User: Which surface of Acinetobacter baumannii large ribosomal subunit protein uL24 does this antibody Fv cover?

Target: MAKIKKGDQVIVIAGKEKGKQGTVLSVSEDRVKVEGLNLVKKHQKPNRVTGAEGGIVTQEASLHISNVAILNATTQKADRVGYQVIDGVKTRVYKSTGESVAVAK

Starting Fv: VH: QVQLVQSGAEVKKPGASVKVSCKASGYTFLSSALHWVRQAPGQGLEWMGYISPLLGKTKYAQNFQDRVTMTRDTSISTAYMELSRLRSDDTAVYYCARMRFLPGRPPDNYWGQGTTVTVSS VL: DIVMSQSPSSLSASVGDRVTITCKSSQSLQTSGGNYNLLAWYQQKPGKSPKLLIYWASTRASGVPDRFSGSGSGTDFTLTISSLQPEDFATYYCQQFKDPHTFGQGTKLEIK

Predicted structure:
Amino acid sequence: MAKIKKGDQVIVIAGKEKGKQGTVLSVSEDRVKVEGLNLVKKHQKPNRVTGAEGGIVTQEASLHISNVAILNATTQKADRVGYQVIDGVKTRVYKSTGESVAVAK
Amino acid sequence: QVQLVQSGAEVKKPGASVKVSCKASGYTFLSSALHWVRQAPGQGLEWMGYISPLLGKTKYAQNFQDRVTMTRDTSISTAYMELSRLRSDDTAVYYCARMRFLPGRPPDNYWGQGTTVTVSS
Amino acid sequence: DIVMSQSPSSLSASVGDRVTITCKSSQSLQTSGGNYNLLAWYQQKPGKSPKLLIYWASTRASGVPDRFSGSGSGTDFTLTISSLQPEDFATYYCQQFKDPHTFGQGTKLEIK
């Protein structure tokens, strides 16, 4: 129902990163990047014009969105996202507790 | 500013019940669970449970499960903790608290002033 | 339930002293992926509500002086006060928030 968004705290529920937690950096269609997770190495070439040194850069590769779940900030467990109107505003909530979804900045 | 204001002190006899209230202001009551924690004289803190106000869902500590009931009235932003079959060792200060640990932002950690409940024959 | 054991139960110290308080849990407080520890430290003065000092084992709460630091991982955790001030004489509690919550029994820090 509700989508995972940038800034959400998530836990990986399947795959090689299973059990790790982190903050969503980006979401594109059916994939997410999570800070510090699914790290890969990429060679960047030196650039003599700009002065860039090049080398190996570590960056997050995407994870399929089905492999992550919202992390409930109160229970510290995987949860699902629902919607409720709170103070006149449609708000994402944790389904297990009904609290508003916490978002990292 | 977040405030949690609790009901006044209570004196009860063994076998009675007590119902302590906690009125919340300065935040959206429906958005966050409220916890209950007690402290007997000269003793440490003991977590009793929480209530999630939107759905009224509760989680109780095992040793209170058969005697505690947590409820709320969303129309007045107030949570309640009722403890039944009181014993002398239930004499304590009872706190309500908003406790929510949030990666990437400051935690919610706000406590009521406490309610003294004295159980004596 | 996860049992939390603090030591010492009480401690006498002088202004300016370095103090350490330990907390042990009966189960690991690390998340299943290993990247967080679900432990907090509180300060409580007589007649007052507890005040959060440290969460995630080592992250200082807003407004808490930098003389307070937390360390440790898994089952073994330490609160350190690097140079005691008069206002630091209080009782200190650790708390686990992994399943749901339990507190240590407290450490009373008194002026020598």

Model: It covers the strand around Gln21, the loop from Ala73 to Gln76, and the stretch from Thr97 to Ala102, with neighboring Ile86. CDR-L1 lies along the strand, L:Leu38 and L:Phe97 meet Gln76, and the heavy-chain loops cover the remainder.

H: and L: mark the antibody's heavy and light chains, each numbered sequentially, and target residues have no prefix. The structures are all modeled, so every effect on binding is a prediction and not a measurement.

User: What does H:His35→Ser/H:Ser52→His/H:Lys57→Asn do?

Model: This mutant is a far poorer predicted binder than the parent, meaning the best design so far. In the parent, H:Ser52 hydrogen-bonds to the Thr97 backbone, while the other two residues only graze the target. The mutant has no reliable modeled placement, so crowding by histidine at H:52 is only a possibility.

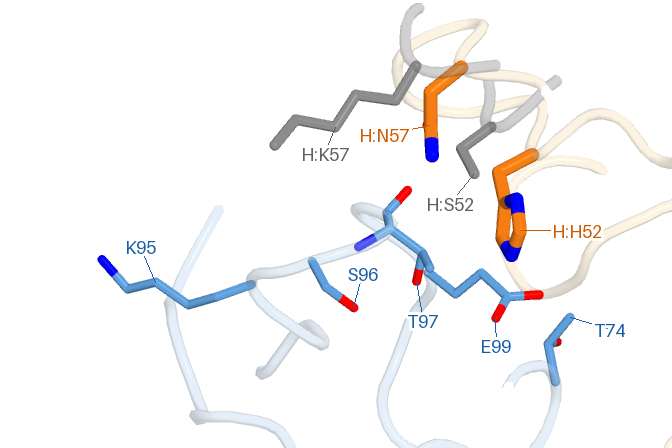
H:Ser52→His/H:Lys57→Asn near Lys95, Ser96 and Thr97, with old side chains gray, new ones orange and target residues blue. These views use one predicted model apiece and draw its polar contacts as dashes; only those that persist from model to model count as bonds in the text.

User: And H:Ser31→Asn/H:His35→Ile/L:Leu38→Gln?

Model: Predicted binding is about the same, and the parent stays. H:Asn31 adds a side-chain hydrogen bond to Ser100, L:Gln38 trades packing against Gln76 for a hydrogen bond, and H:Ile35 makes no lasting contact. H:Lys59 approaches the similarly charged Lys77, which may offset any gain.

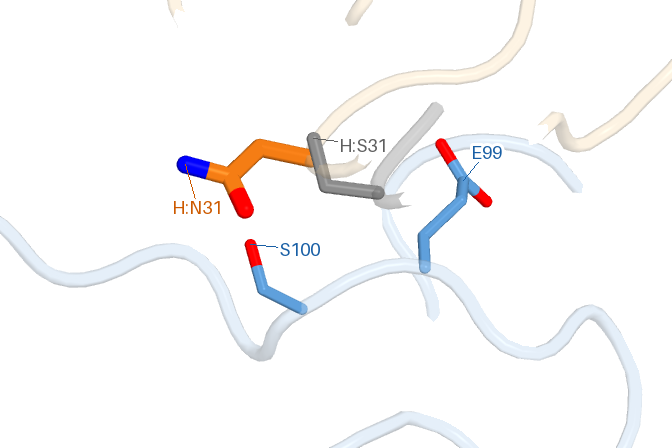
H:Ser31→Asn beside Glu99 and Ser100.

User: What about H:Ser31→Leu/H:His35→Gln/H:Ser52→Asn/H:Arg100→Gln?

Model: It is probably a poorer predicted binder and is not kept. H:Leu31 and H:Asn52 touch Ser100 and Thr97, respectively, but lose the hydrogen bonds to their backbones. H:Gln35 remains peripheral, and a new bond from H:Gln100 to Glu99 may be too little compensation.

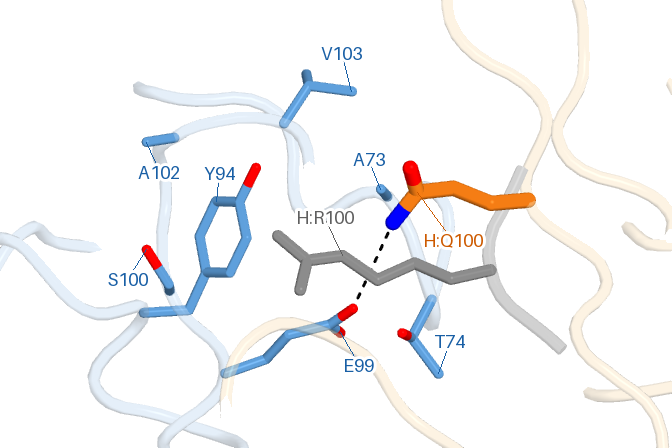
H:Arg100→Gln among Ala73, Glu99 and Ser100.

User: How does H:Ser52→Gly/L:Thr31→Ser fare?

Model: It is a far better predicted binder and becomes the parent. Both smaller residues touch the target less, at Thr97 and Gln21 respectively. However, H:Leu30 gains backbone hydrogen bonds with Ser100, and H:Pro53 settles against Gly98 in place of H:Leu55. Less bulk may let the loops seat better, though neither mutation can be credited alone.

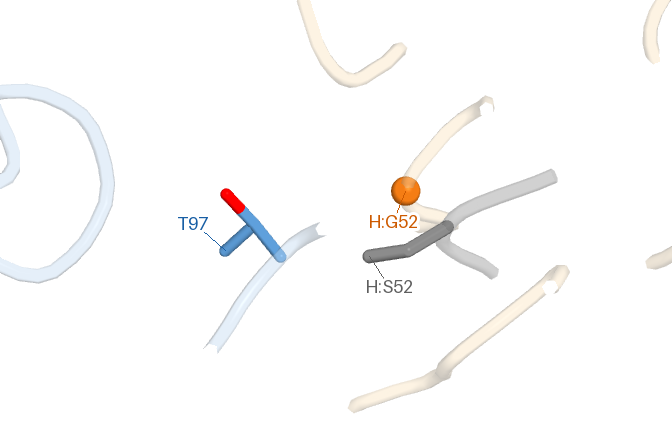
H:Ser52→Gly beside Thr97.

User: What happens with H:Ser32→Lys/L:Ser31→Asn/L:Lys98→Ala?

Model: The combination is computed to be roughly neutral, so the parent stands. H:Lys32 bonds to the Ala104 backbone and L:Asn31 to Gly19 and Gln21, while L:Ala98 only brushes Thr75. H:Leu30 loses its Ile86 and Ser100 contacts, perhaps cancelling the gains.

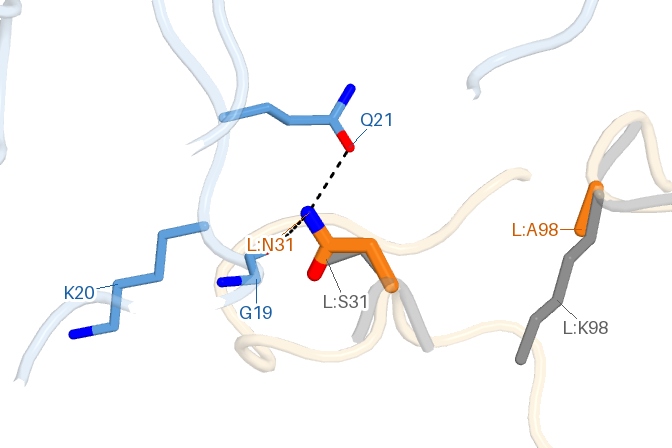
L:Ser31→Asn/L:Lys98→Ala, with Gly19, Lys20 and Gln21.

User: And H:Gly52→Ala/L:Gly34→Asn/L:Leu38→Arg/L:Lys98→Gly?

Model: This mutant is more likely to bind, by the model, and all four mutations carry forward. L:Asn34 rests against Lys20 and hydrogen-bonds to the Gln21 backbone, where glycine has no stable contact. The H:Ala52 methyl meets Thr97, L:Arg38 preserves packing against Gln76, and L:Gly98 stays marginal. The added contacts plausibly help, but their shares are unknown.

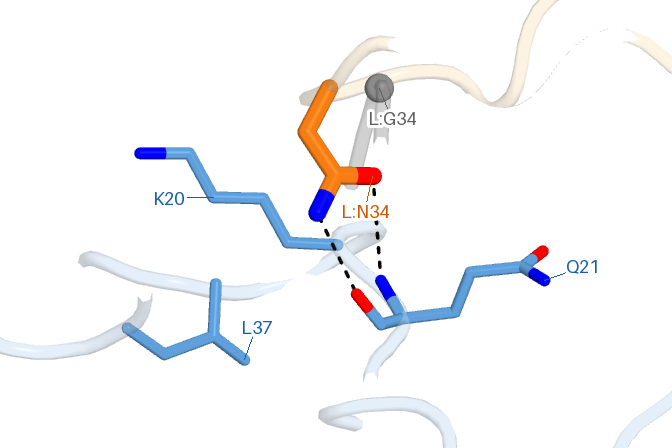
L:Gly34→Asn near Lys20 and Gln21, with the old binder overlaid on the new pose.

User: What does L:Asn34→Gly/L:Arg38→Asn do?

Model: It is computed to be strongly unfavorable and is dropped. Glycine gives up the Lys20 and Gln21 contacts, and the shorter L:Asn38 hardly reaches Gln76. Loosening two light-chain footholds together may explain the loss.

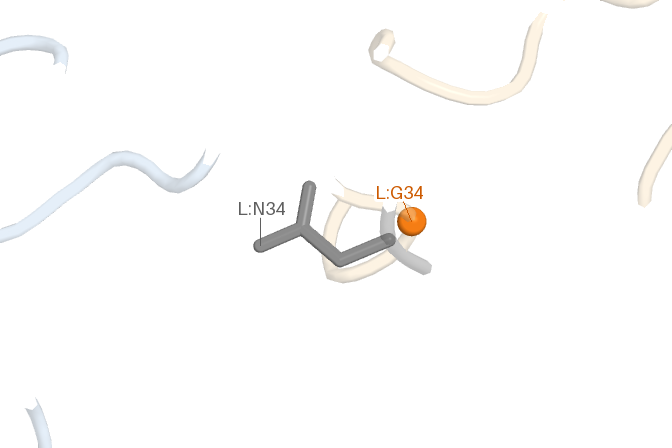
L:Asn34→Gly, with the old binder overlaid on the new pose.

User: How about H:Leu55→Ile/L:Asn35→Gln/L:His101→Trp?

Model: It is about as likely to bind, by the model, and the parent stays. H:Ile55 keeps the Thr97 contact but not the one with Gly98. L:35 remains off the target and L:101 still only skims Thr74, so these side chains add little to the interface.

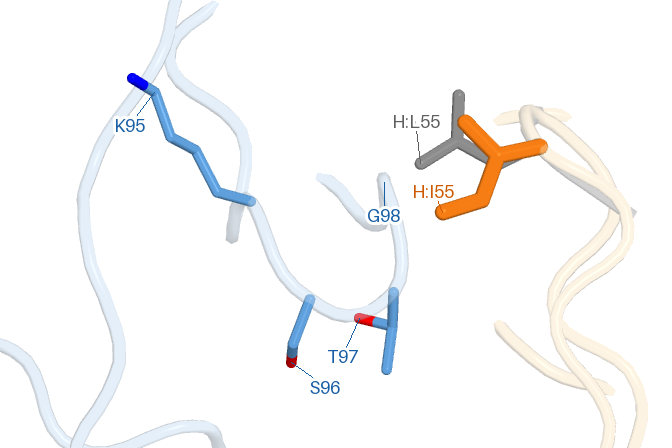
H:Leu55→Ile beside Thr97 and Gly98.

User: And H:Leu30→Lys/H:Leu55→Ile/L:His101→Trp?

Model: Predicted binding hardly moves, leaving the parent in place. H:Lys30 retains packing against Ile86 and adds a salt bridge to Asp87. H:Ile55 packs as leucine does, and L:Trp101 has no lasting contact. Losses elsewhere, at Gly19, Gln76 and Glu99, may balance the new charge pair.

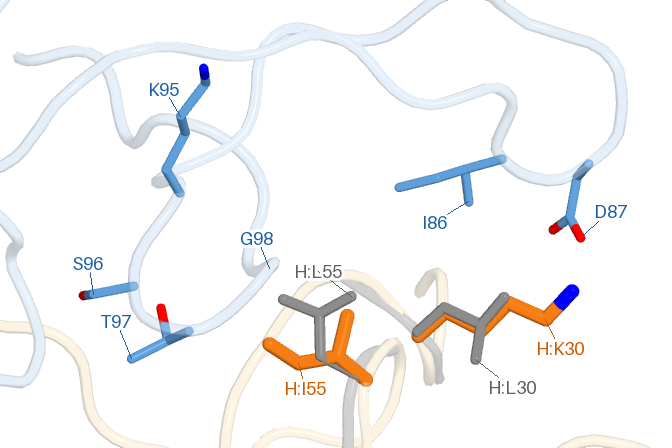
H:Leu30→Lys/H:Leu55→Ile near Ile86, Asp87 and Thr97.

User: What comes of H:Ala52→Leu/L:Tyr36→Lys?

Model: The mutant is much less likely to bind, by the model, and is set aside. Lysine loses the tyrosine's packing against Gln21 and Gly22, a surface that may suit a flat ring. H:Leu52 reaches Glu99, but H:Ala33 and H:Leu30 lose packing, suggesting that its bulk displaces the neighboring loop. Either mutation could be responsible.

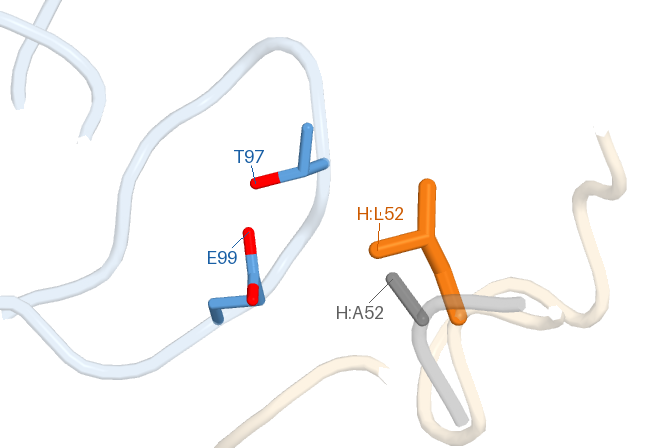
H:Ala52→Leu beside Thr97 and Glu99.

User: What about H:Leu30→Thr/L:Gly98→Ser?

Model: This pair is computed to be about neutral and is not adopted. H:Thr30 largely lets go of Ile86, but H:Thr28 takes over that packing and bonds to Asp87, possibly compensating. L:Ser98 makes no persistent contact.

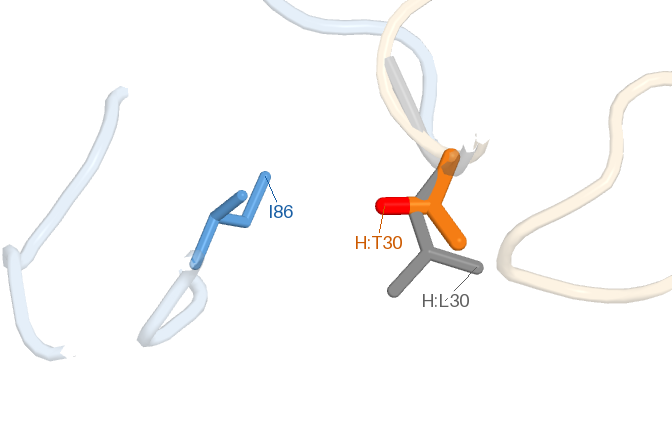
H:Leu30→Thr beside Ile86.

User: And H:Leu55→Ile/L:Asn35→Gln/L:Pro100→Arg?

Model: It is a comparable predicted binder, so the parent remains. Isoleucine preserves packing against Thr97 and Gly98, and neither light-chain position engages the target before or after. H:Arg105 gains a bond to the Val103 backbone, while L:Ser32 loses one to Gly19.

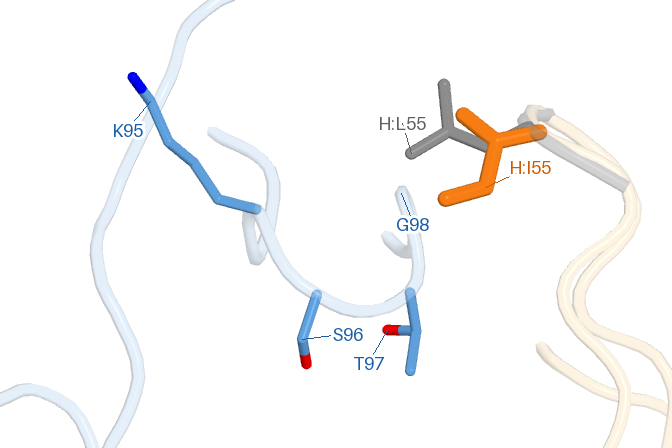
H:Leu55→Ile near the stretch from Lys95 to Gly98.

User: How does H:Lys57→Gln/H:Arg100→Leu/L:Gly33→Gln fare?

Model: It is a poorer predicted binder and is not kept. H:Gln57 gains bonds to the Thr97 and Gly98 backbones, and L:Gln33 lies against Gly19 and Lys20. H:Leu100 touches Ala73, but its nonpolar side chain cannot replace arginine's hydrogen bonds to the Ser100 and Val101 backbones. That loss may outweigh the gains.

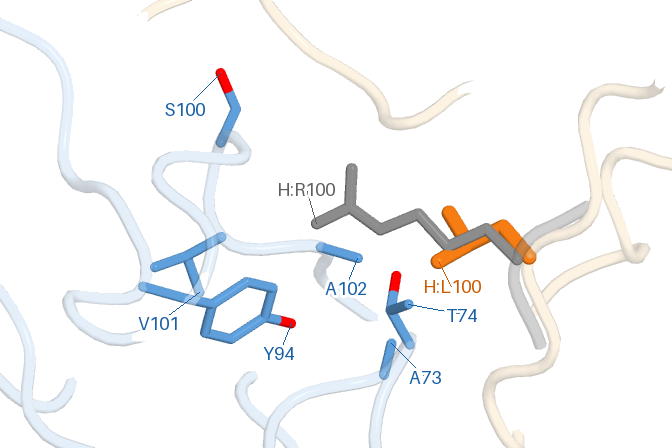
H:Arg100→Leu among Ala73, Ser100 and Val101.

User: What does H:Leu55→Ile/L:Pro100→Arg/L:His101→Trp do?

Model: It is computed to be slightly favorable and becomes the parent. H:Ile55 keeps the Thr97 and Gly98 contacts, and neither new light-chain residue holds the target. Elsewhere, H:Ser31 and H:Arg100 gain bonds to Ser100, and H:Arg105 to Val103. Each mutation also appears in neutral mutants, and their own contacts do not explain this small gain.

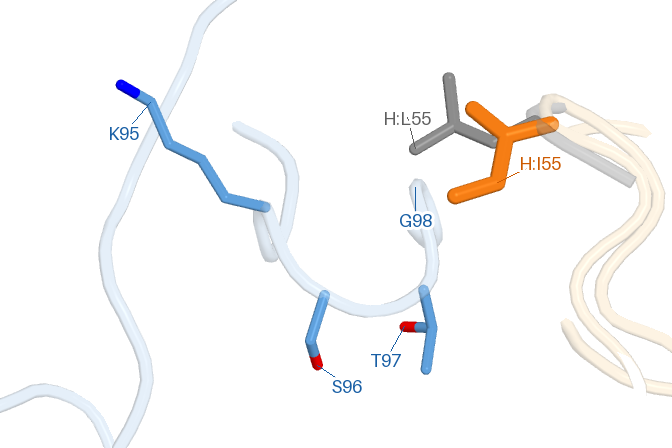
H:Leu55→Ile beside Ser96, Thr97 and Gly98.

User: And H:Phe101→Tyr/H:Leu102→Thr/H:Pro103→Arg/L:Tyr36→Arg?

Model: By the model, this mutant is far less likely to bind, and the parent stands. The pose shifts, with H:Tyr101 making its backbone bond to Thr74 instead of Gln76, and H:Arg103 bonding to Thr23. H:Thr102 loses packing against Val103 and Ala104, and L:Arg36 leaves Gln21 and Gly22. The new polar contacts seem a poor exchange for that packing.

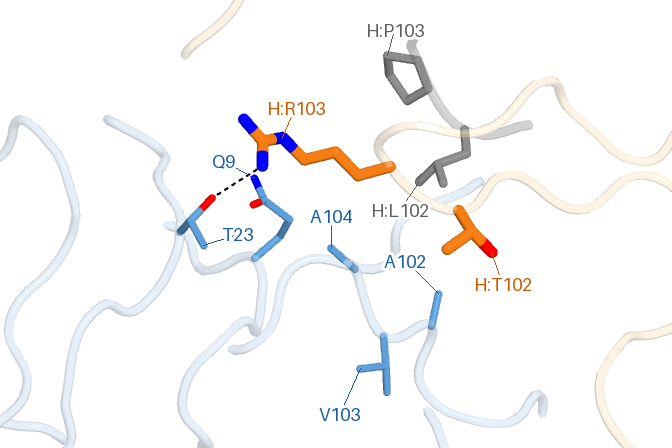
H:Leu102→Thr/H:Pro103→Arg near Gln9, Thr23 and Ala102, with the old binder overlaid on the new pose.

User: What about H:Ser32→Tyr/H:Leu102→Ile/L:Tyr36→Phe?

Model: Predicted binding is essentially unchanged, and so is the parent. H:Tyr32, like serine, only grazes Glu99. H:Ile102 keeps the Ala102 contact and L:Phe36 the Gln21 contact, though both cover less. This suggests that hydrophobic character suffices at H:102 and that the L:Tyr36 hydroxyl is dispensable.

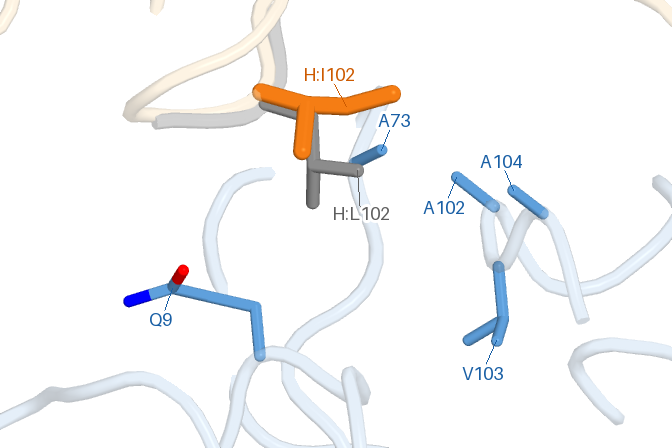
H:Leu102→Ile near Ala102, Val103 and Ala104.

User: What happens with H:Ser32→Arg/H:Phe101→Thr/L:Asn34→Trp/L:Phe97→Val?

Model: The set is computed to be highly unfavorable and is dropped. H:Arg32 adds hydrogen bonds, and L:Trp34 spreads over Gln9, Gln21, Gly22 and Leu71. But H:Thr101 loses the backbone bond to Gln76, and L:Val97 scarcely reaches that residue. Removing both rings may undermine the hold on this loop, although no mutation is isolated.

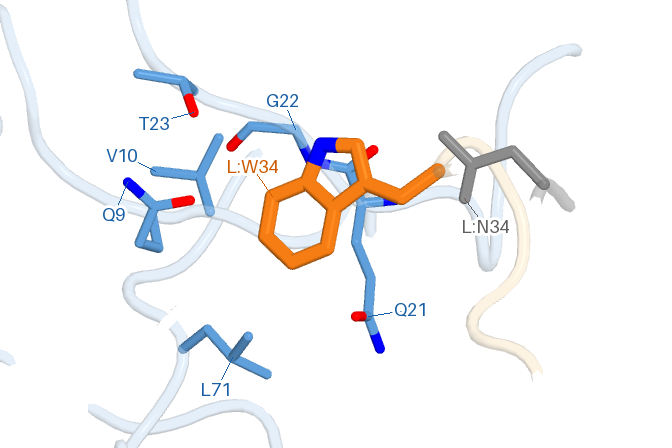
L:Asn34→Trp among Gln9, Gln21, Gly22 and Leu71.

User: Which design is best overall, and what does this target want?

Model: The best carries H:Ser52→Ala/H:Leu55→Ile/L:Thr31→Ser/L:Gly34→Asn/L:Leu38→Arg/L:Lys98→Gly/L:Pro100→Arg/L:His101→Trp. It is a far better predicted binder than the start, with a confidently modeled interface.

Final Fv: VH: QVQLVQSGAEVKKPGASVKVSCKASGYTFLSSALHWVRQAPGQGLEWMGYIAPLIGKTKYAQNFQDRVTMTRDTSISTAYMELSRLRSDDTAVYYCARMRFLPGRPPDNYWGQGTTVTVSS VL: DIVMSQSPSSLSASVGDRVTITCKSSQSLQSSGNNYNRLAWYQQKPGKSPKLLIYWASTRASGVPDRFSGSGSGTDFTLTISSLQPEDFATYYCQQFGDRWTFGQGTKLEIK

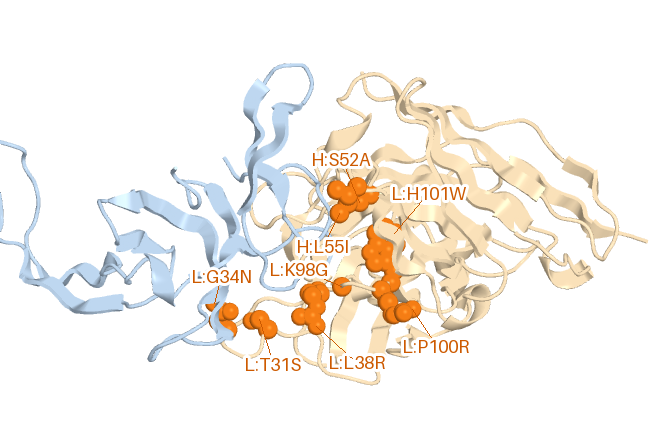
The final complex, with the target pale blue, the binder pale orange and side chains that differ from the start as orange spheres.

The predictions favor holding three patches together, though each preference is inferred from combined mutations. Along Thr97 to Ala104, they favor glycine or alanine at H:52, leucine or isoleucine at H:55 and H:102, and arginine at H:100 to bond to the target backbone. Backbone bonds from H:Ser31 and H:Ala33 complete that patch.

Along Gly19 to Gly22, they favor asparagine at L:34 and an aromatic ring at L:36, with serine or asparagine at L:31. Around Gln76, they favor keeping H:Phe101 and L:Phe97, plus a side chain at L:38 long enough to reach, such as arginine.

They argue against bulk at H:52, positive charge at L:36, and replacing H:Arg100. Extra hydrogen bonds or a salt bridge bring little predicted benefit when existing contacts are lost in exchange.